The target is an RNA-binding protein from a Clostridiales bacterium, or possibly one domain of it: MRTIEVGDVVRSTQGRDRGRCFFVLEADARRVTLADGKLRKLASPKRKNRRHVTFVLRPDCPVRDKVLQGRLPIDAEVRKSLAALLAAGDAEG

The starting binder is an antibody Fv: VH: EVQLVQSGAEVKKPGSSVKVSCKASGGSFINSGFNWVRQAPGQGLEWMGGIVIILGKTNYAQKFQGRVTITADESTSTAYMELSSLRSEDTAVYFCARWLSSEDGDIDIWGQGTMVTVSS VL: QSVLTQPPSASGTPGLRVTISCSGSSSIFGRYSINWYQHLPGTAPKLLIHSNTIRPSGVPDRFSGSKSGTSASLAISGLQSEDEADYYCAAERSLRVIMVFGGGTKLTVL

Numbering runs sequentially along each chain. Binder residues are marked VH or VL, and all others belong to the target. Every structure and every effect on binding here comes from computer prediction, with nothing measured in a laboratory.

The site centers on a target loop running from Gly70 to Ile74. Helices on either side supply Lys66, Gln69, Glu77 and Lys80, and a strand adds Glu26. Each step edits the parent, meaning the best design so far.

Problem: VH Trp99 in CDR-H3 packs on Leu72. In CDR-L3, VL Arg93 pairs with Glu26 and touches Gly70, while VL Ser94 bonds to Gly70, backbone to backbone. What follows from leucine in place of both VH Trp99 and VL Arg93, with aspartate in place of VL Ser94?

Solution: Predicted affinity decreases sharply, and the model finds no reliable pose. Losing an aromatic ring and a salt bridge could both matter, but the edits cannot be separated.

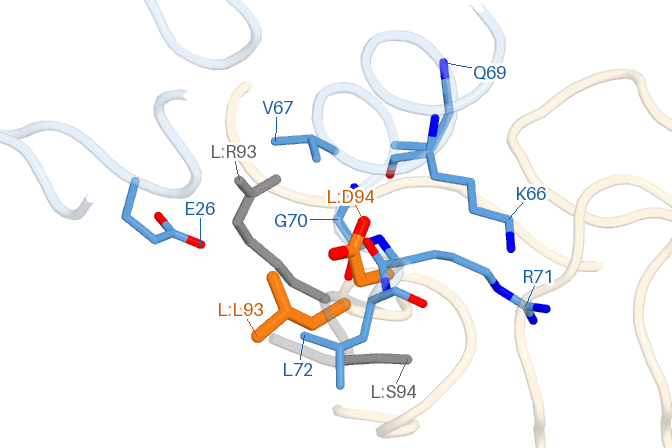
VL Leu93 and Asp94, overlaid on the parent's pose near Glu26 and Gly70, with old side chains gray, new ones orange and target residues blue. Only one of the repeated predictions is pictured each time, with dashes for its possible hydrogen bonds; the description keeps to bonds found in a majority of the models.

Problem: In CDR-H3, VH Ser101 hydrogen-bonds to Lys66 and the Leu72 backbone, and the backbone of VH Ser102 bonds to Lys66. What does asparagine in place of each do?

Solution: The predicted loss is large, with the binding pose left uncertain. The bulkier amides may not fit where the serines approach the target so closely.

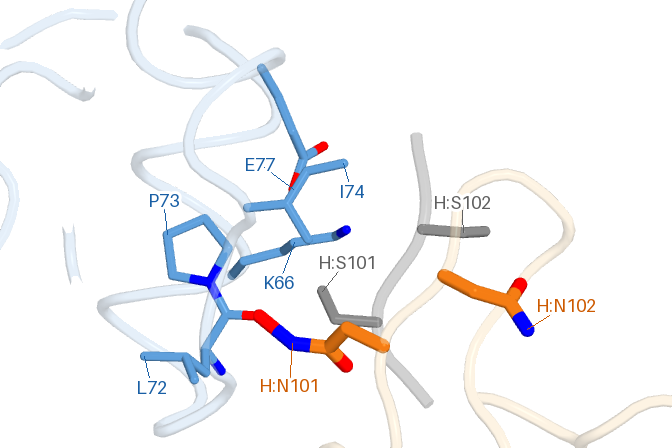
VH Asn101 and Asn102 near Lys66 and Leu72.

Problem: VH Asn31 in CDR-H1 rests on Ile74, and VH Asp108 in CDR-H3 forms a salt bridge with Arg71. How do isoleucine in place of VH Asn31 and glutamate in place of VH Asp108 fare?

Solution: This is expected to be a much weaker binder, and it cannot be placed with confidence. Branching or the longer acid might disturb the loops, though no contacts are available to tell.

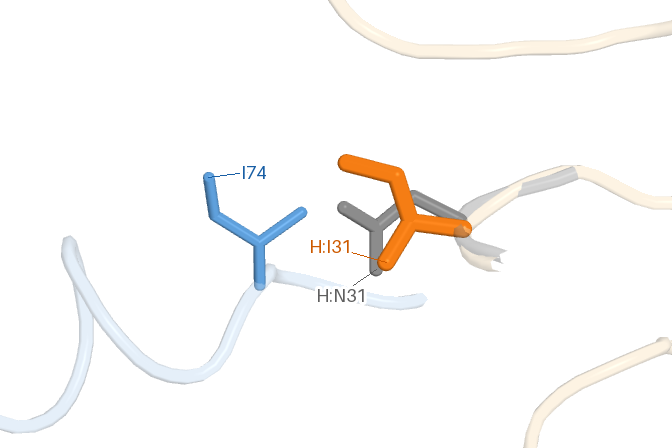
VH Ile31, overlaid on the parent's pose near Ile74.

Problem: VL Ser94 holds Gly70 through its backbone alone. What happens with glutamine in place of it?

Solution: Predicted affinity increases, and this becomes the parent. VL Gln94 keeps that bond, packs on Arg71 and hydrogen-bonds to the Leu72 backbone. Its added reach probably outweighs the contacts lost between VH Ile54 and Ala43 and between VL Arg93 and Gly70.

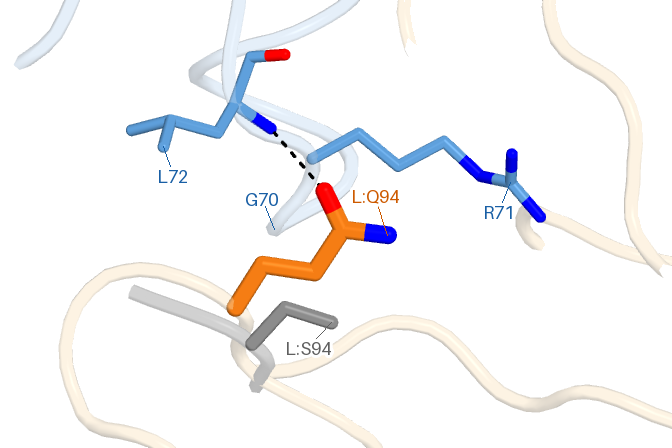
VL Gln94 beside Gly70, Arg71 and Leu72.

Problem: VL Arg93 now only grazes Leu25, Glu26 and Gly70, while VL Leu95 packs on Glu26 and Leu72. What about tyrosine in place of VL Arg93 and phenylalanine in place of VL Leu95?

Solution: The modelled interaction gets stronger, and both edits are carried forward. VL Tyr93 hydrogen-bonds to Glu26 and packs on Gly70, and VL Phe95 keeps the leucine's partners. In CDR-L1, VL Arg31 and VL Ser33 gain backbone bonds to Gly70 and Gln69 respectively, although other Gln69 contacts go. The rings may seat the light chain better, but neither earns the credit alone.

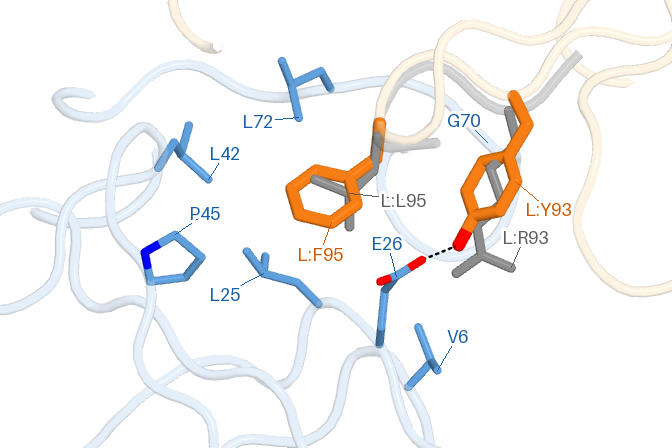
VL Tyr93 and Phe95 near Glu26, Gly70 and Leu72.

Problem: VL Gln94 engages Gly70, Arg71 and Leu72, and VL Arg96 pairs with Glu26. What comes of glutamate in place of VL Gln94 and lysine in place of VL Arg96?

Solution: The result is a predicted loss. VL Glu94 retains the glutamine's contacts, but VL Lys96 hardly reaches Glu26, and CDR-H3 loses hydrogen bonds to Lys66 and packing on Glu77. Either edit could be responsible.

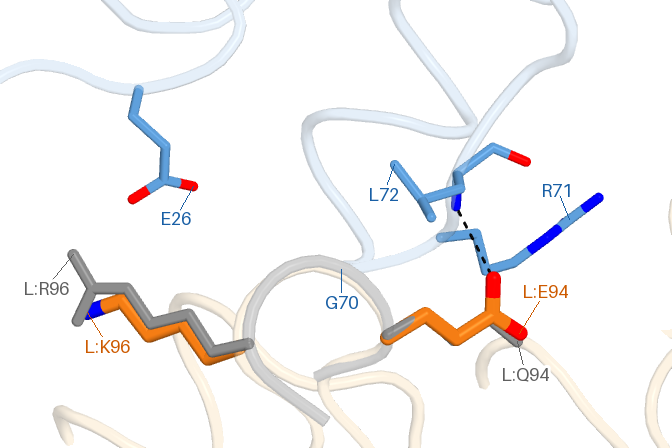
VL Glu94 and Lys96 with Glu26, Arg71 and Leu72.

Problem: With VL Gln94 again touching Gly70 through Leu72, what does aspartate in place of it do?

Solution: Predicted affinity decreases steeply, and no dependable pose emerges. Serine is tolerated in the starting design and glutamate keeps the contacts, so the likely trouble is a charge held on a short side chain, close to the target's backbone carbonyls.

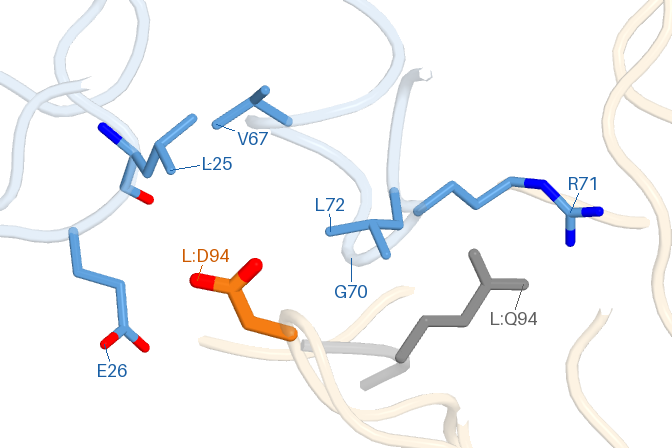
VL Asp94, overlaid on the parent's pose near Gly70, Arg71 and Leu72.

Problem: VL Phe29 in CDR-L1 has no steady contact with the target. What is the effect of isoleucine in place of it?

Solution: Predicted affinity stays about level, so the parent stands. The isoleucine also makes no lasting contact, and the loss of VL Arg31's bond to Gly70 appears to cost little.

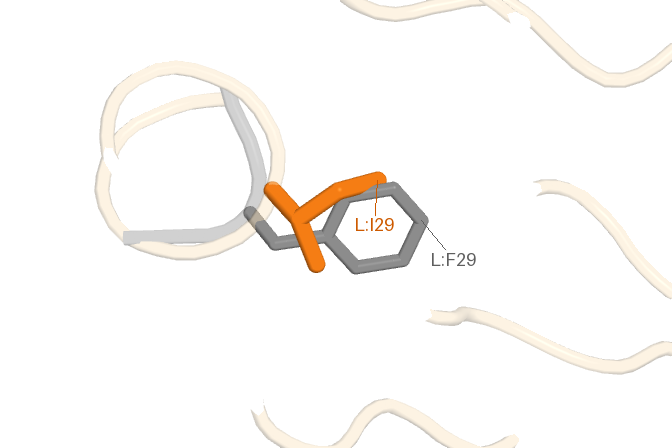
VL Ile29, with no target residue close enough to draw.

Problem: VH Glu103 in CDR-H3 packs on Glu77 and Lys80 and pairs with the latter, while VL Gln94 grips the central loop. What follows from threonine in place of VH Glu103 and tryptophan in place of VL Gln94?

Solution: The modelled interaction gets much weaker. The threonine touches only Glu77, the tryptophan misses the Leu72 backbone bond, and CDR-L1 loses both backbone bonds. New packing of VH Trp99 on Arg71 apparently cannot replace these polar links.

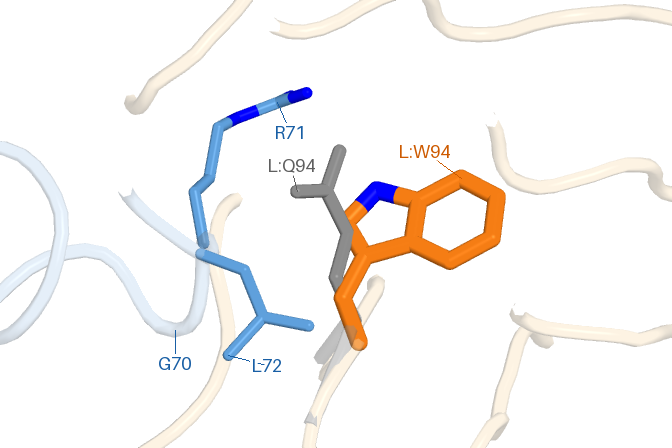
VL Trp94 against Gly70, Arg71 and Leu72.

Problem: VH Asn31 touches Ile74, VH Asp108 pairs with Arg71, and VL Asn52 in CDR-L2 brushes Gln69. What about leucine in place of VH Asn31, asparagine in place of VH Asp108 and serine in place of VL Asn52?

Solution: There is no clear predicted change, and the edits are dropped. The leucine still packs on Ile74 and the serine still brushes Gln69. The salt bridge disappears, as does VH Ser101's bond to Lys66, suggesting that Arg71 can spare one acidic partner.

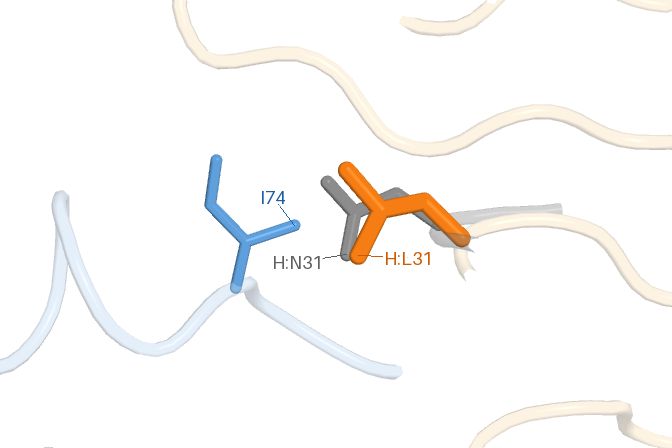
VH Leu31 beside Ile74.

Problem: VH Asp108 pairs with Arg71, VL Tyr93 meets Glu26 and Gly70, and VL Phe95 packs on Glu26 and Leu72. How do glutamate in place of VH Asp108, asparagine in place of VL Tyr93 and leucine in place of VL Phe95 fare?

Solution: A large predicted loss follows, without a trustworthy pose. Removing both rings is a plausible cause, but VH Glu108 also featured in an earlier steep loss.

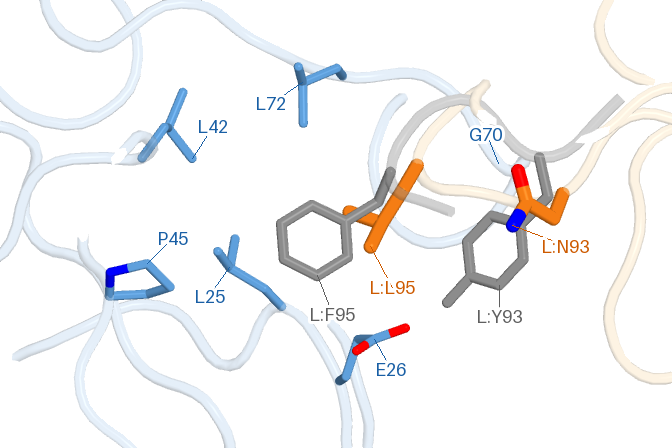
VL Asn93 and Leu95, overlaid on the parent's pose near Glu26 and Leu72.

Problem: VH Val52 in CDR-H2 skims Leu72, VH Trp99 packs on it, and VH Asp106 in CDR-H3 bridges Lys66 and Arg71. What happens with tyrosine in place of VH Val52, phenylalanine in place of VH Trp99 and glutamate in place of VH Asp106?

Solution: The variant is expected to be a far weaker binder. The glutamate keeps both bridges and the tyrosine packs on Leu72, but the phenylalanine scarcely touches the target. The smaller ring may leave a gap, or the tyrosine may crowd the site.

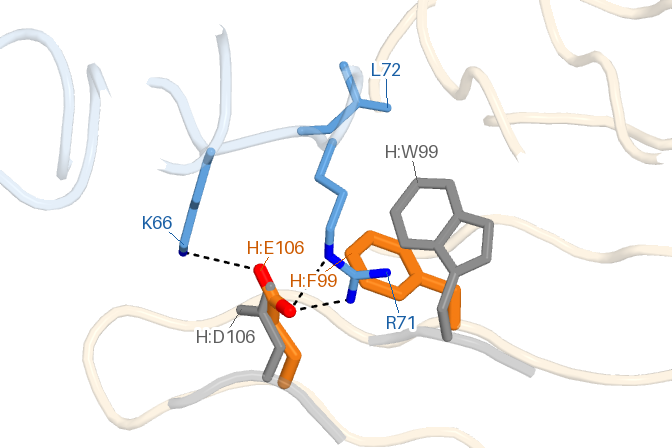
VH Phe99 and Glu106 with Lys66, Arg71 and Leu72.

Problem: VH Ser101 bonds to Lys66 and Leu72, VH Glu103 pairs with Lys80, and VL Asn52 brushes Gln69. What comes of glutamate in place of VH Ser101, with threonine in place of both VH Glu103 and VL Asn52?

Solution: Predicted affinity decreases. VH Glu101 forms salt bridges with Lys66 and Arg71, but the Leu72 bond goes and VH Asp106 loses Lys66, so the acids may simply compete. VH Thr103 packs on Ile74 and Glu77 but gives up Lys80, while VL Thr52 changes little.

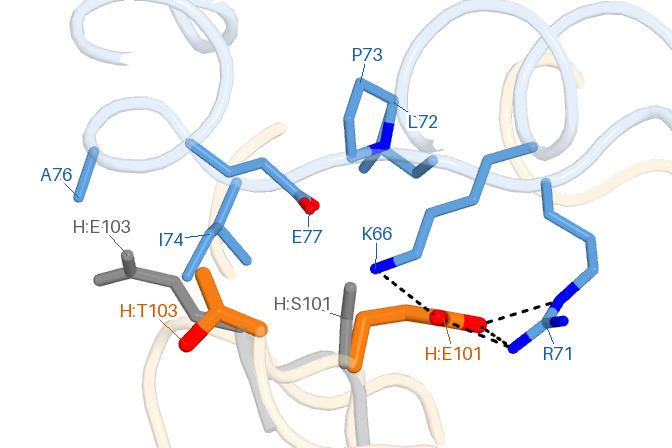
VH Glu101 and Thr103 near Lys66, Arg71, Ile74 and Glu77.

Problem: VL Ser33 bonds to Gln69, backbone to backbone. What does valine in place of it do?

Solution: The modelled interaction gets weaker. The valine packs on Gln69, but the backbone bond is lost, along with VL Arg31's bond to Gly70. A branched side chain probably nudges CDR-L1 out of position.

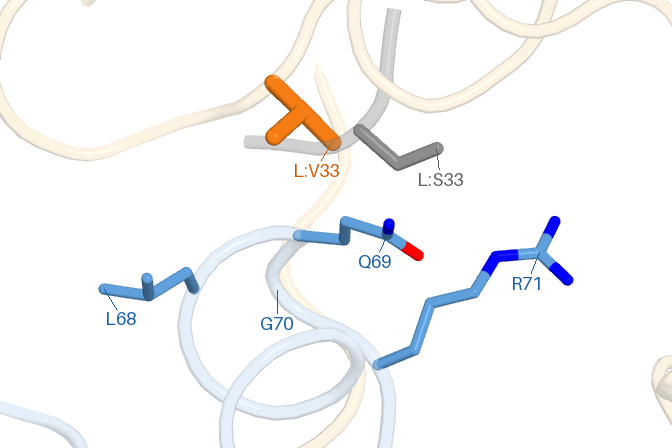
VL Val33 near Gln69 and Gly70.

Problem: VL Thr53 in CDR-L2 makes no lasting target contact. What about asparagine in place of it?

Solution: Predicted binding is essentially unchanged, and the parent stays. The asparagine likewise engages nothing, which probably explains the indifference.

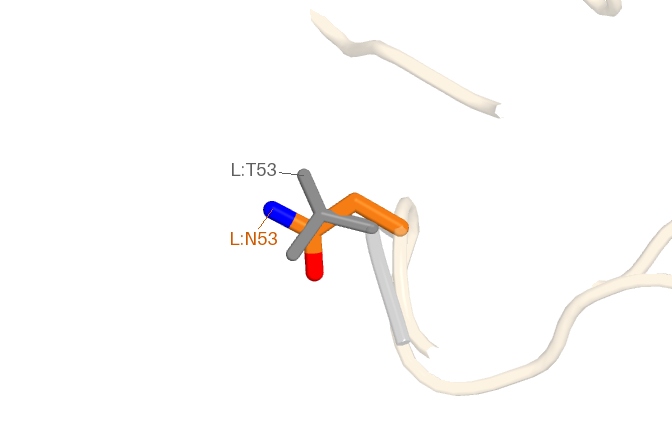
VL Asn53, with no target residue near enough to show.

Problem: VH Asn31 lies against Ile74. What follows from aspartate in place of it?

Solution: The model predicts neither gain nor loss, so asparagine remains. The aspartate packs on Ile74 as leucine did, suggesting that this contact cares little about polarity.

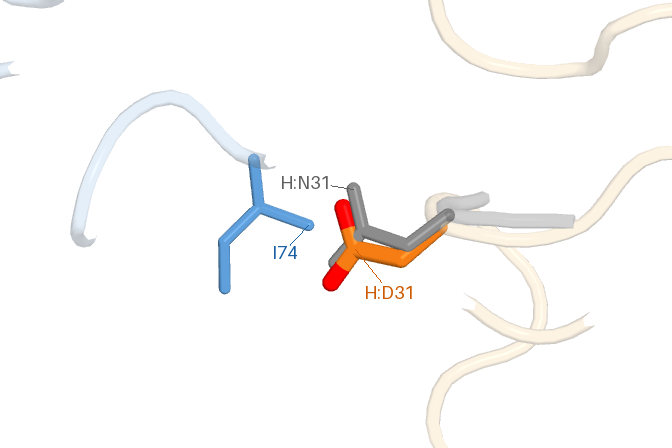
VH Asp31 beside Ile74.

Problem: VH Asp108 pairs with Arg71, VL Asn52 brushes Gln69, and VL Arg96 pairs with Glu26. How do glycine in place of VH Asp108, alanine in place of VL Asn52 and glutamate in place of VL Arg96 fare?

Solution: Together they bring a predicted gain and are kept. Both salt bridges vanish, the alanine still brushes Gln69, and VL Glu96 sits near the like-charged Glu26, none of which explains the gain. However, VL Ser33 now packs on Arg71, and VL Phe95 on Val67 and Gly70. The light chain may settle closer, though no single edit can be credited.

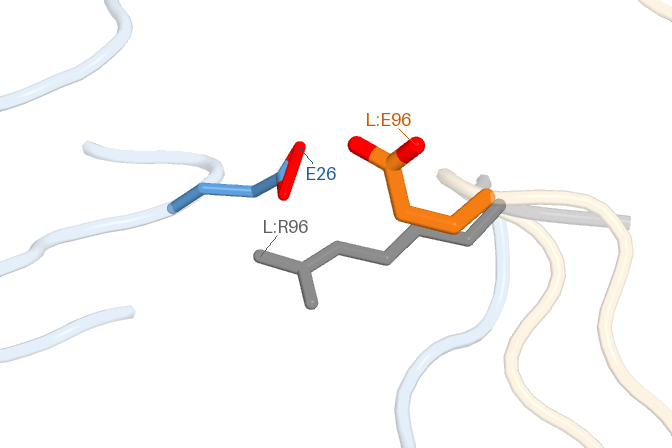
VL Glu96 near Glu26.

That variant is the best overall and is expected to be a much stronger binder than the start, with a confidently modelled interface. It carries VH Gly108 and VL Ala52, Tyr93, Gln94, Phe95 and Glu96: VH: EVQLVQSGAEVKKPGSSVKVSCKASGGSFINSGFNWVRQAPGQGLEWMGGIVIILGKTNYAQKFQGRVTITADESTSTAYMELSSLRSEDTAVYFCARWLSSEDGDIGIWGQGTMVTVSS VL: QSVLTQPPSASGTPGLRVTISCSGSSSIFGRYSINWYQHLPGTAPKLLIHSATIRPSGVPDRFSGSKSGTSASLAISGLQSEDEADYYCAAEYQFEVIMVFGGGTKLTVL

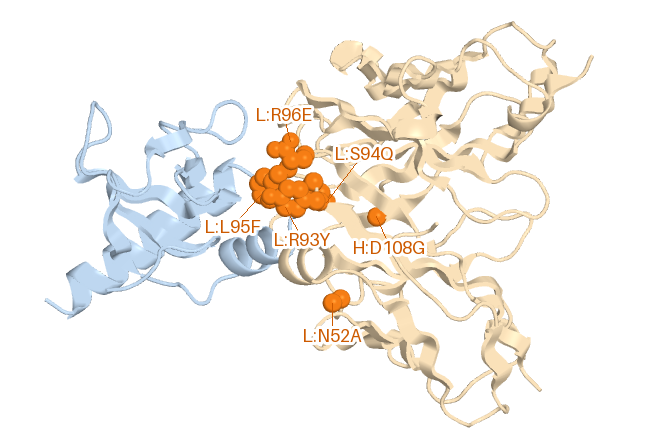
The final complex, with the target pale blue, the binder pale orange and side chains that differ from the start as orange spheres.

The predictions favor a close grip on the target's stretch from Gln69 to Leu72. That means a long, neutral hydrogen-bonding side chain at VL 94, aromatic rings at VL 93 and 95 as a pair, and a small serine at VL 33. On the heavy chain, the favored designs keep VH Trp99 on Leu72, serines at VH 101 and 102 by Lys66, and acids at VH 103 and 106 facing Lys80, Lys66 and Arg71.

Salt bridges from VH 108 and VL 96 appear dispensable, and VL 29, VL 53 and VH 31 tolerate some change. The clearest things to avoid are aspartate at VL 94 and valine at VL 33. Glutamate at VH 108, threonine at VH 103 and smaller residues at VH 99 also accompany predicted losses, though only ever alongside other edits.